Researcher: A phenylalanine on a strand near the C-terminus marks this site on an anti-sigma factor antagonist from Actinomycetes.

The target sequence is: MSPLNIVTQNTSTGPVLQIVGDLDYFTAPELRESASELTLRTGQLLVMDLAGLEFCDSSGINALLGVRSVARAHSADTALAAVPANLLRILRIAGLDHVFTFLPHA

The starting nanobody is: QVQLQESGGGLVQAGGSLRLSCAASERTSSIRVVGWFRQAPGREREFLAQIYPKYNITYYAESVKDRTTISRDNAKNTVYLEMNNLNADDTGIYFCAADLGYPLEGSDDFDYWGQGTQVTVSS

This is the structural model for those sequences.
């Protein structure tokens, strides 16, 4: 069983990817694949729900940015919801805090 | 830079309702988040609700969510706060605030603040 589980939901504002478990070098391809399968429309917001995220390293962050690239290719925006405090701090240090919209929860 | 102006305050009867407006100097669709806060005398500023106007995504403080509605009209560059079933504890200065996202640890979630509008609930 993969240490990463991704559940897709559709909402009125756009799709939500619920990302549960470990997001790292070995699991990042699963997230990228899930994102590539989404139906995105112009003006929608793709939310990555991180409430269940247990681990995220630099490969995981690159995967989140990869999902953003998919959304931008369809003229859609991205948000991170329920970002763990340590990850949010890392994103700020890396200058990525203005790249995503941040939501308290999905 | 965003300038915010609240309106709609005043004297309200207990059990009544308020409807406050927050007019923004920038297009509300360009503001990431707008929040409403209030401050009673001698107390700290209390979060009430926030809205992401571009997407119409809303969040409410648990203590008021059952009687409070935040909304927006992007054509008018305005965000609204409605609150029902008012009581004396709802008396205070109500502020709107705007920001580009969450800062991490500083508790400075909102960079731009209106001057506030007084709401007084009479029994």
């Amino acid at each position: 069983m993969s240490p990463l589980n991704i559940v897709t939901q559709n909402t009125s504002t756009g799709p939500v990817l619920q990302i549960v478990g470990d997001l790292d070098y070995f699991t990042a391809p699963e997230l990228r694949e899930s994102a590539s399968e989404l139906t995105l429309r112009t003006g929608q917001l793709l939310v990555m729900d991180l409430a269940g995220l247990e681990f995220c390293d630099s490969s995981g962050i690159n995967a989140l940015l990869g999902v953003r690239s998919v959304a931008r290719a369809h003229s859609a925006d991205t948000a991170l919801a329920a970002v763990p405090a340590n990850l949010l701090r890392i994103l700020r240090i890396a200058g990525l805090d203005h790249v995503f919209t941040f939501l308290p929860h999905a | 830079q965003v300038q915010l102006q609240e309106s709609g305050g005043g004297l309200v009867q207990a059990g009544g309702s308020l409807r406050l407006s927050c007019a923004a100097s920038e297009r509300t669709s360009s503001i990431r988040v707008v929040g409403w806060f209030r401050q009673a005398p001698g107390r700290e500023r209390e979060f009430l609700a926030q809205i992401y106007p571009k997407y119409n995504i809303t969040y409410y403080a648990e203590s008021v969510k059952d009687r409070t509605t935040i909304s927006r009209d992007n054509a008018k560059n305005t965000v609204y706060l409605e609150m029902n079933n008012l009581n004396a504890d709802d008396t205070g200065i109500y502020f709107c605030a705007a920001d580009l996202g969450y800062p991490l640890e500083g508790s400075d979630d909102f960079d731009y603040w209106g001057q506030g509008t007084q709401v007084t609930v009479s029994s």

How do they meet?

Modeller: The structures are predictions, and every effect on binding is computed from their interfaces, not measured. Numbering runs sequentially along each chain. In CDR1, binder R32 hydrogen-bonds to the backbone of target H98 and F100. In CDR2, Y52 bonds to the backbone of that phenylalanine, target F102, and Y59 to that of target H105. Binder K54 forms a salt bridge with target D77, while Y55 bonds to D77 and rests against target L45. In CDR3, L104 meets target L88.

Researcher: Is the binder mutant Y55D+L104I a gain, a loss or neutral?

Modeller: A large predicted loss. The mutant cannot be placed reliably, so its contacts are unknown. An aspartate near target D77 may be repelled, but the two substitutions are not separated here.

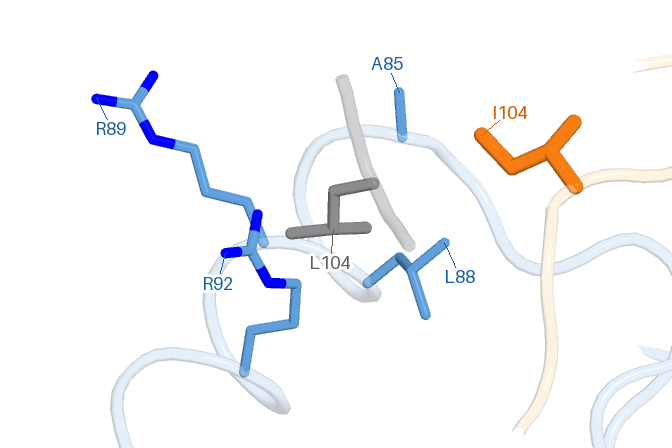
L104I laid onto the earlier pose, with the old side chain gray, the new one orange and target A85, L88, R89 and R92 blue. The close-ups each come from a single predicted structure, whose polar contacts are dashed; the text goes by what most predictions agree on, which may be fewer bonds.

Researcher: Is Y55W predicted to bind more strongly?

Modeller: Yes, it appears to, and it becomes the current lead. Tryptophan keeps the contacts with target L45 and D77, including the hydrogen bond, and adds target T101. The larger ring probably covers these strand residues better while still offering a hydrogen-bond donor.

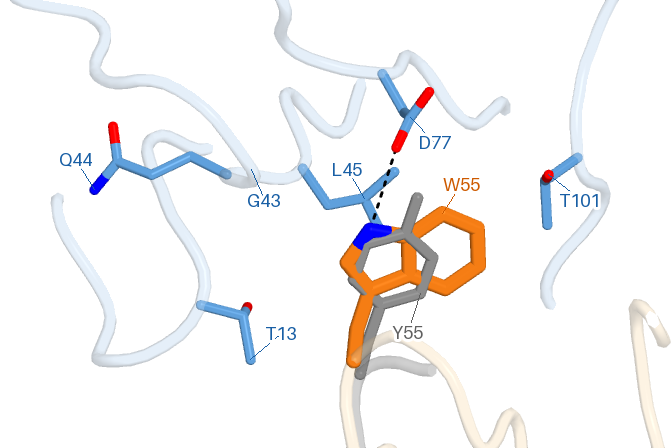
Y55W beside target L45, D77 and T101.

Researcher: Does K54A+Y59W do anything to binding?

Modeller: Yes, it is predicted to weaken it greatly, leaving no dependable pose. Alanine cannot form the salt bridge to target D77, and tryptophan lacks the hydroxyl that probably reaches the target H105 backbone. Either could be responsible.

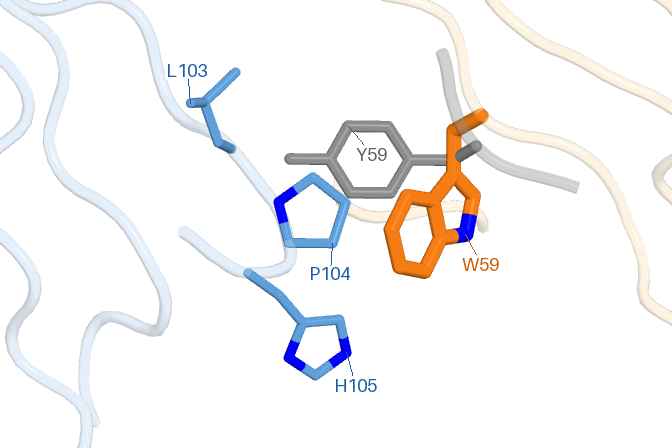
Y59W beside target L103, P104 and H105.

Researcher: How would you label Y52W+Y102F?

Modeller: A large computed loss. In CDR3, phenylalanine contacts target L88, R92, D97 and F102, where tyrosine only grazes R92 and F102. But binder positions 52 and 59 lose their bonds to the target backbone, and I57 leaves target T13. Extra packing apparently cannot compensate for disturbing CDR2.

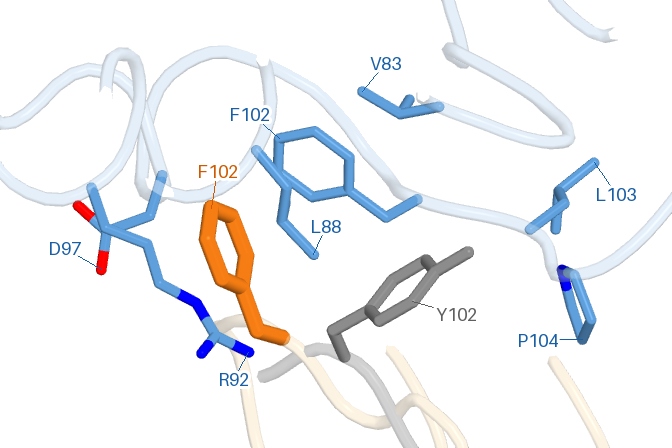
Y102F among target L88, R92, D97 and F102.

Researcher: Should R32Y+Q50L+Y102V bind more strongly?

Modeller: No, the prediction is weaker binding. Binder position 32 loses its bond to the target F100 backbone and only brushes T101. Position 50 in CDR2 stays marginal beside target P104, while valine settles against target D97 and F102. The lost bond may matter, but nothing isolates it.

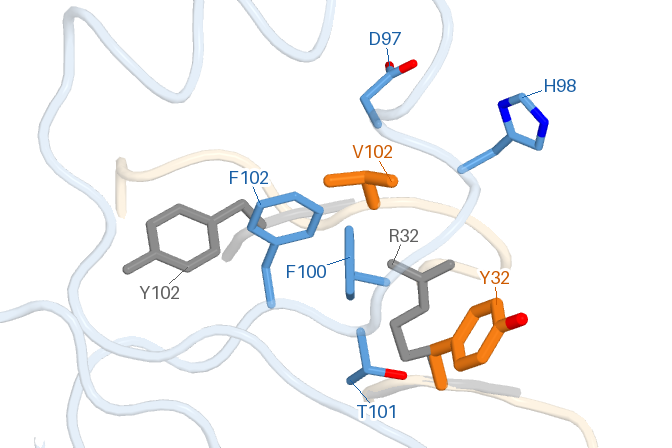
Y102V and R32Y near target D97, F100, T101 and F102, with the old binder laid onto the new pose.

Researcher: Does Y52T+W55F+Y59K affect binding at all?

Modeller: Yes, modelled binding falls sharply, with no trustworthy placement. Threonine is probably too short to reach the target F102 backbone, phenylalanine cannot hydrogen-bond to target D77, and lysine removes the ring lying against target P104 and H105.

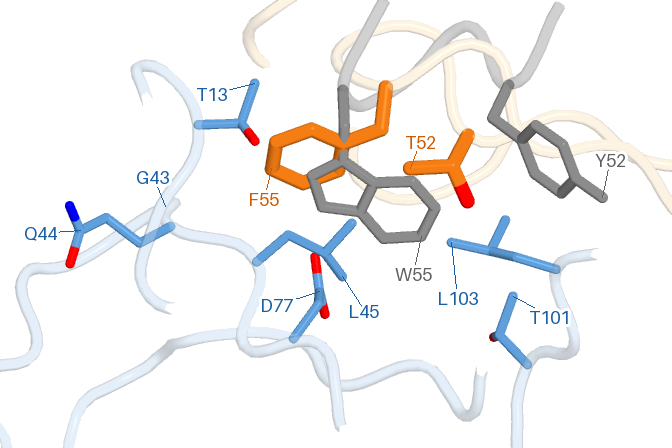
W55F and Y52T near target L45, D77, T101 and L103.

Researcher: Gain, loss or neutral for L100W+Y102A+P103A?

Modeller: A predicted gain, and all three join Y55W in the current lead. Binder W100 reaches target H98, where leucine has no lasting contact. The backbone of A102 bonds to target R92, and A103, like the proline, only skims target F102. Binder L104 also gains contact with target L88, F102 and L103. Smaller residues may let CDR3 settle closer, though the credit belongs to the set.

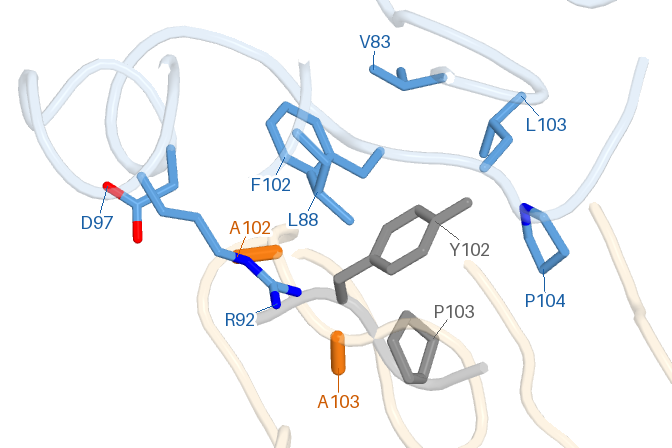
Y102A and P103A near target L88, R92 and F102.

Researcher: Is W55Y+W100L expected to bind more tightly?

Modeller: No, more weakly. Tyrosine bonds to target D77 but gives up T101, and leucine loses target H98. Binder G101 loses its backbone-to-backbone bond with target F102, and L104 leaves target L88. New contacts from binder R32 and A102 seem insufficient to make up for this.

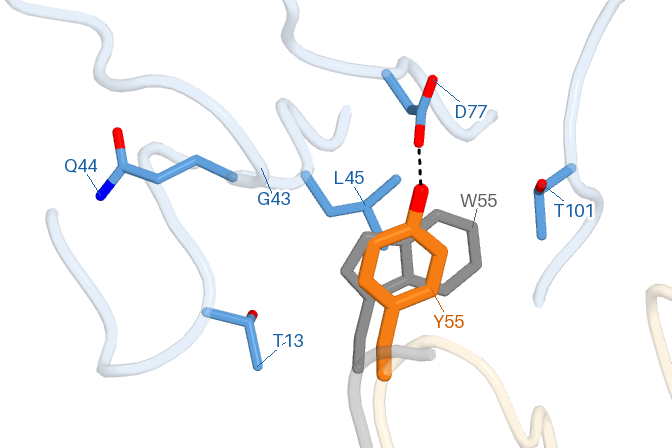
W55Y beside target L45, D77 and T101.

Researcher: Does Y52W+W100S+A102Y change binding?

Modeller: Yes, it is predicted to be far weaker. Binder W52 keeps the bond to target F102 but slips off T101, and S100 scarcely reaches target H98. Y102 trades the backbone bond to target R92 for contact with L88, R92 and F102. Binder Y59 and G101 also lose their bonds to the target backbone, suggesting that the added bulk displaces neighbours.

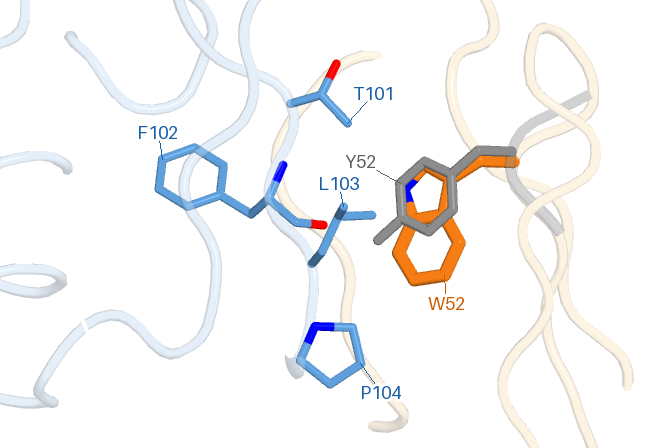
Y52W beside target T101, F102, L103 and P104.

Researcher: What label fits W55Y+W100L+L104I?

Modeller: A large predicted loss. Positions 55 and 100 again surrender target T101 and H98, and binder G101 loses its bond. Isoleucine touches only target L88, whereas leucine also reaches F102, L103 and P104. Since this fares worse than W55Y+W100L, L104I appears harmful here, perhaps because it branches close to the backbone.

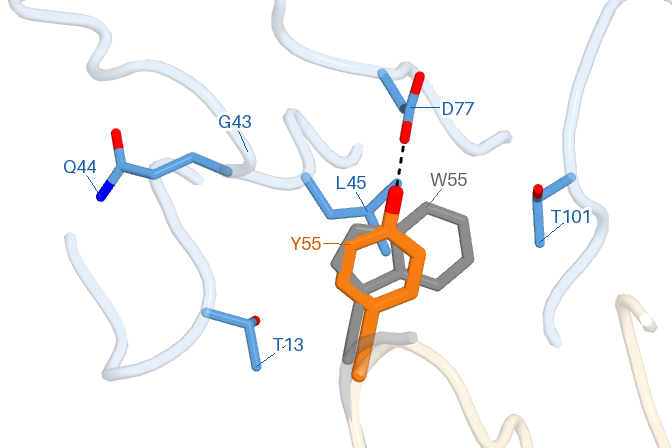
W55Y with target T13, L45, D77 and T101.

Researcher: Is R32F+Y59L predicted to bind more strongly?

Modeller: No, far more weakly, and its pose is uncertain. In the current lead, R32 bonds to target H98 and T101, and Y59 to target H105. Neither new side chain can hydrogen-bond, though their separate costs are unknown.

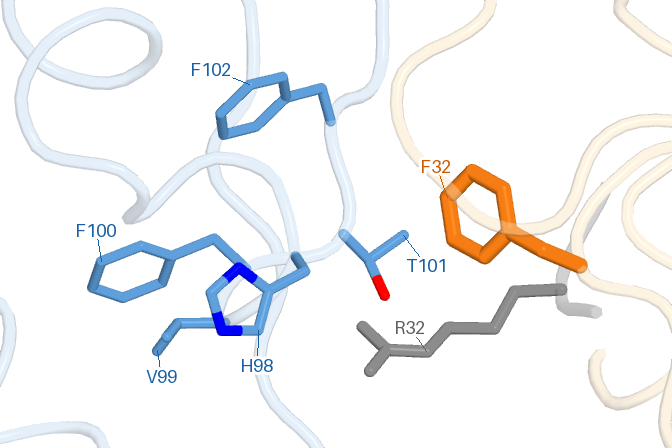
R32F beside target H98, F100 and T101.

Researcher: Does Y52F+I57V+A102P have any effect?

Modeller: Yes, it weakens computed binding. Without its hydroxyl, position 52 loses the bond to target F102, and the shorter V57 only grazes target T13 and L45. Proline contacts target D97 and F102 instead of bonding to R92. Binder W55 regains its bond to target D77, but W100 leaves target H98 and G101 loses its backbone bond. Losing both bonds to target F102 is a plausible cause.

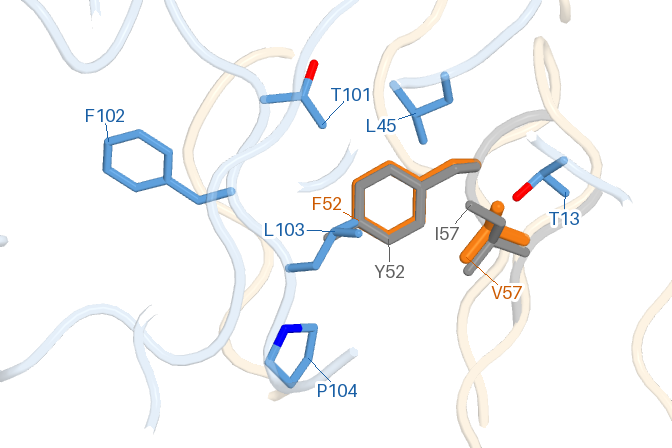
Y52F and I57V near target T13, L45, T101 and F102.

Researcher: Is R32G+W55Y a gain, a loss or neutral?

Modeller: Neutral in the predictions, so the current lead stays. Glycine gives up the bonds to target H98 and T101, tyrosine exchanges target T101 for a bond to D77, and binder W100 loses target H98. The contacts don't explain why this costs so little, but arginine seems dispensable here.

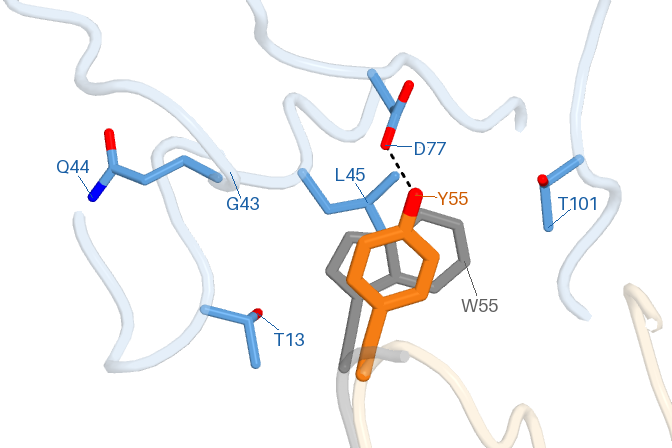
W55Y near target Q44, L45, D77 and T101.

Researcher: Would R32H+W55M+W100Y bind more strongly?

Modeller: No, it is expected to bind much more weakly. Histidine touches target H98 without arginine's hydrogen bonds, methionine keeps tryptophan's partners, and the backbone of Y100 bonds to target H98. Binder A102 gains contact with target F102, but G101 loses its bond there and L104 leaves target L88. A shifted CDR3 may contribute.

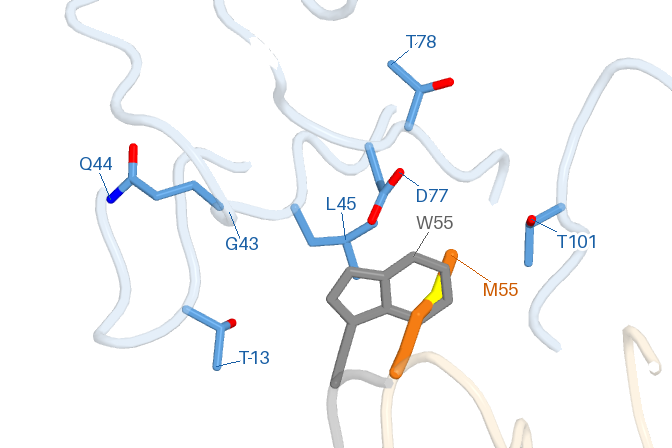
W55M beside target L45, D77 and T101.

Researcher: Does G101N+L104G do anything to binding?

Modeller: Yes, it is predicted to strengthen it, and both enter the current lead. Where glycine bonds only to target F102, N101 bonds to the backbone of target D97, F100 and F102 and lies against T101 and F102. Its own backbone engages target R92, which loses its bond to binder A102 and its salt bridge to binder D109. G104 sheds nearly all of leucine's contacts, while binder A103 gains target L88, and R32 and W55 gain bonds to target D97 and D77, respectively. An amide both donates and accepts hydrogen bonds, which probably suits exposed backbone, but neither substitution appears alone.

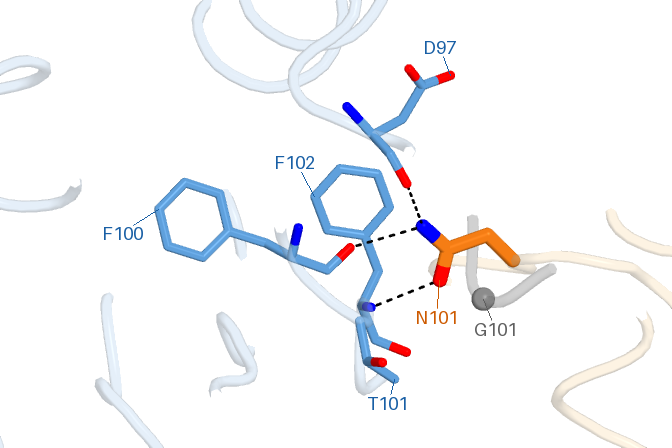
G101N among target D97, F100, T101 and F102.

Researcher: How would you classify Y59V+W100Y+G104I?

Modeller: As a large modelled loss. Valine keeps target P104 but loses H105 and its backbone bond. Y100 preserves tryptophan's contacts with target D97 and H98, and isoleucine adds target L88. That makes position 59 the likeliest cause, without clearing the others.

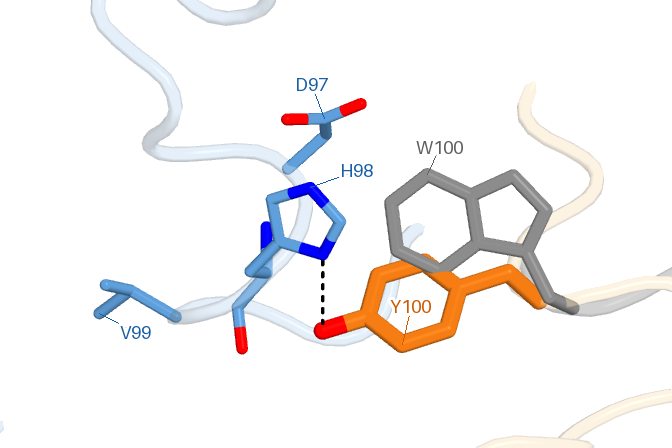
W100Y beside target D97, H98 and V99.

Researcher: Which design comes out best overall?

Modeller: The one carrying Y55W+L100W+G101N+Y102A+P103A+L104G. It is predicted to bind far better than the start, with a confidently modelled interface.

Its sequence is: QVQLQESGGGLVQAGGSLRLSCAASERTSSIRVVGWFRQAPGREREFLAQIYPKWNITYYAESVKDRTTISRDNAKNTVYLEMNNLNADDTGIYFCAADWNAAGEGSDDFDYWGQGTQVTVSS

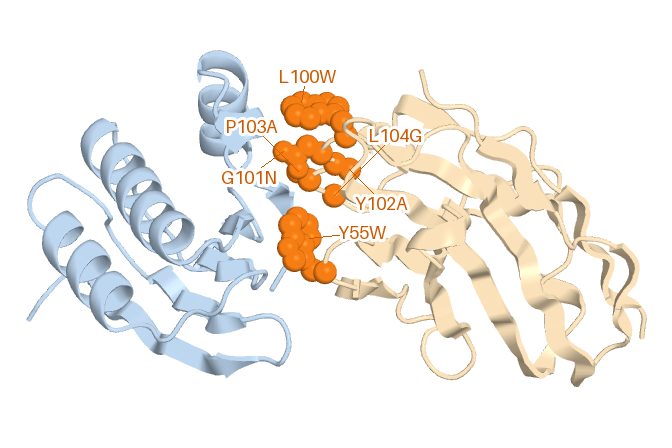
The final complex, with the target pale blue, the binder pale orange and side chains that differ from the start as orange spheres.

Researcher: What does this target want from a binder?

Modeller: The predictions favor hydrogen bonds to the target backbone between D97 and H105, flanked by aromatic packing. In CDR2, that means tyrosines at 52 and 59 for target F102 and H105, lysine at 54 for target D77, and tryptophan at 55 across target L45, D77 and T101. Only Y55W shows a benefit on its own.

In CDR3, they favor tryptophan at 100 against target D97 and H98, asparagine at 101 for the backbone, and small residues at 102 to 104 alongside them. Binder E105 adds a bond to target H105. Binder R32 is well connected, although glycine is tolerated there together with W55Y.

They disfavor replacing either tyrosine, placing an acid at 55 or isoleucine at 104, and adding bulk that costs bonds to the target backbone. Those cautions all come from combined substitutions, so they remain inferences.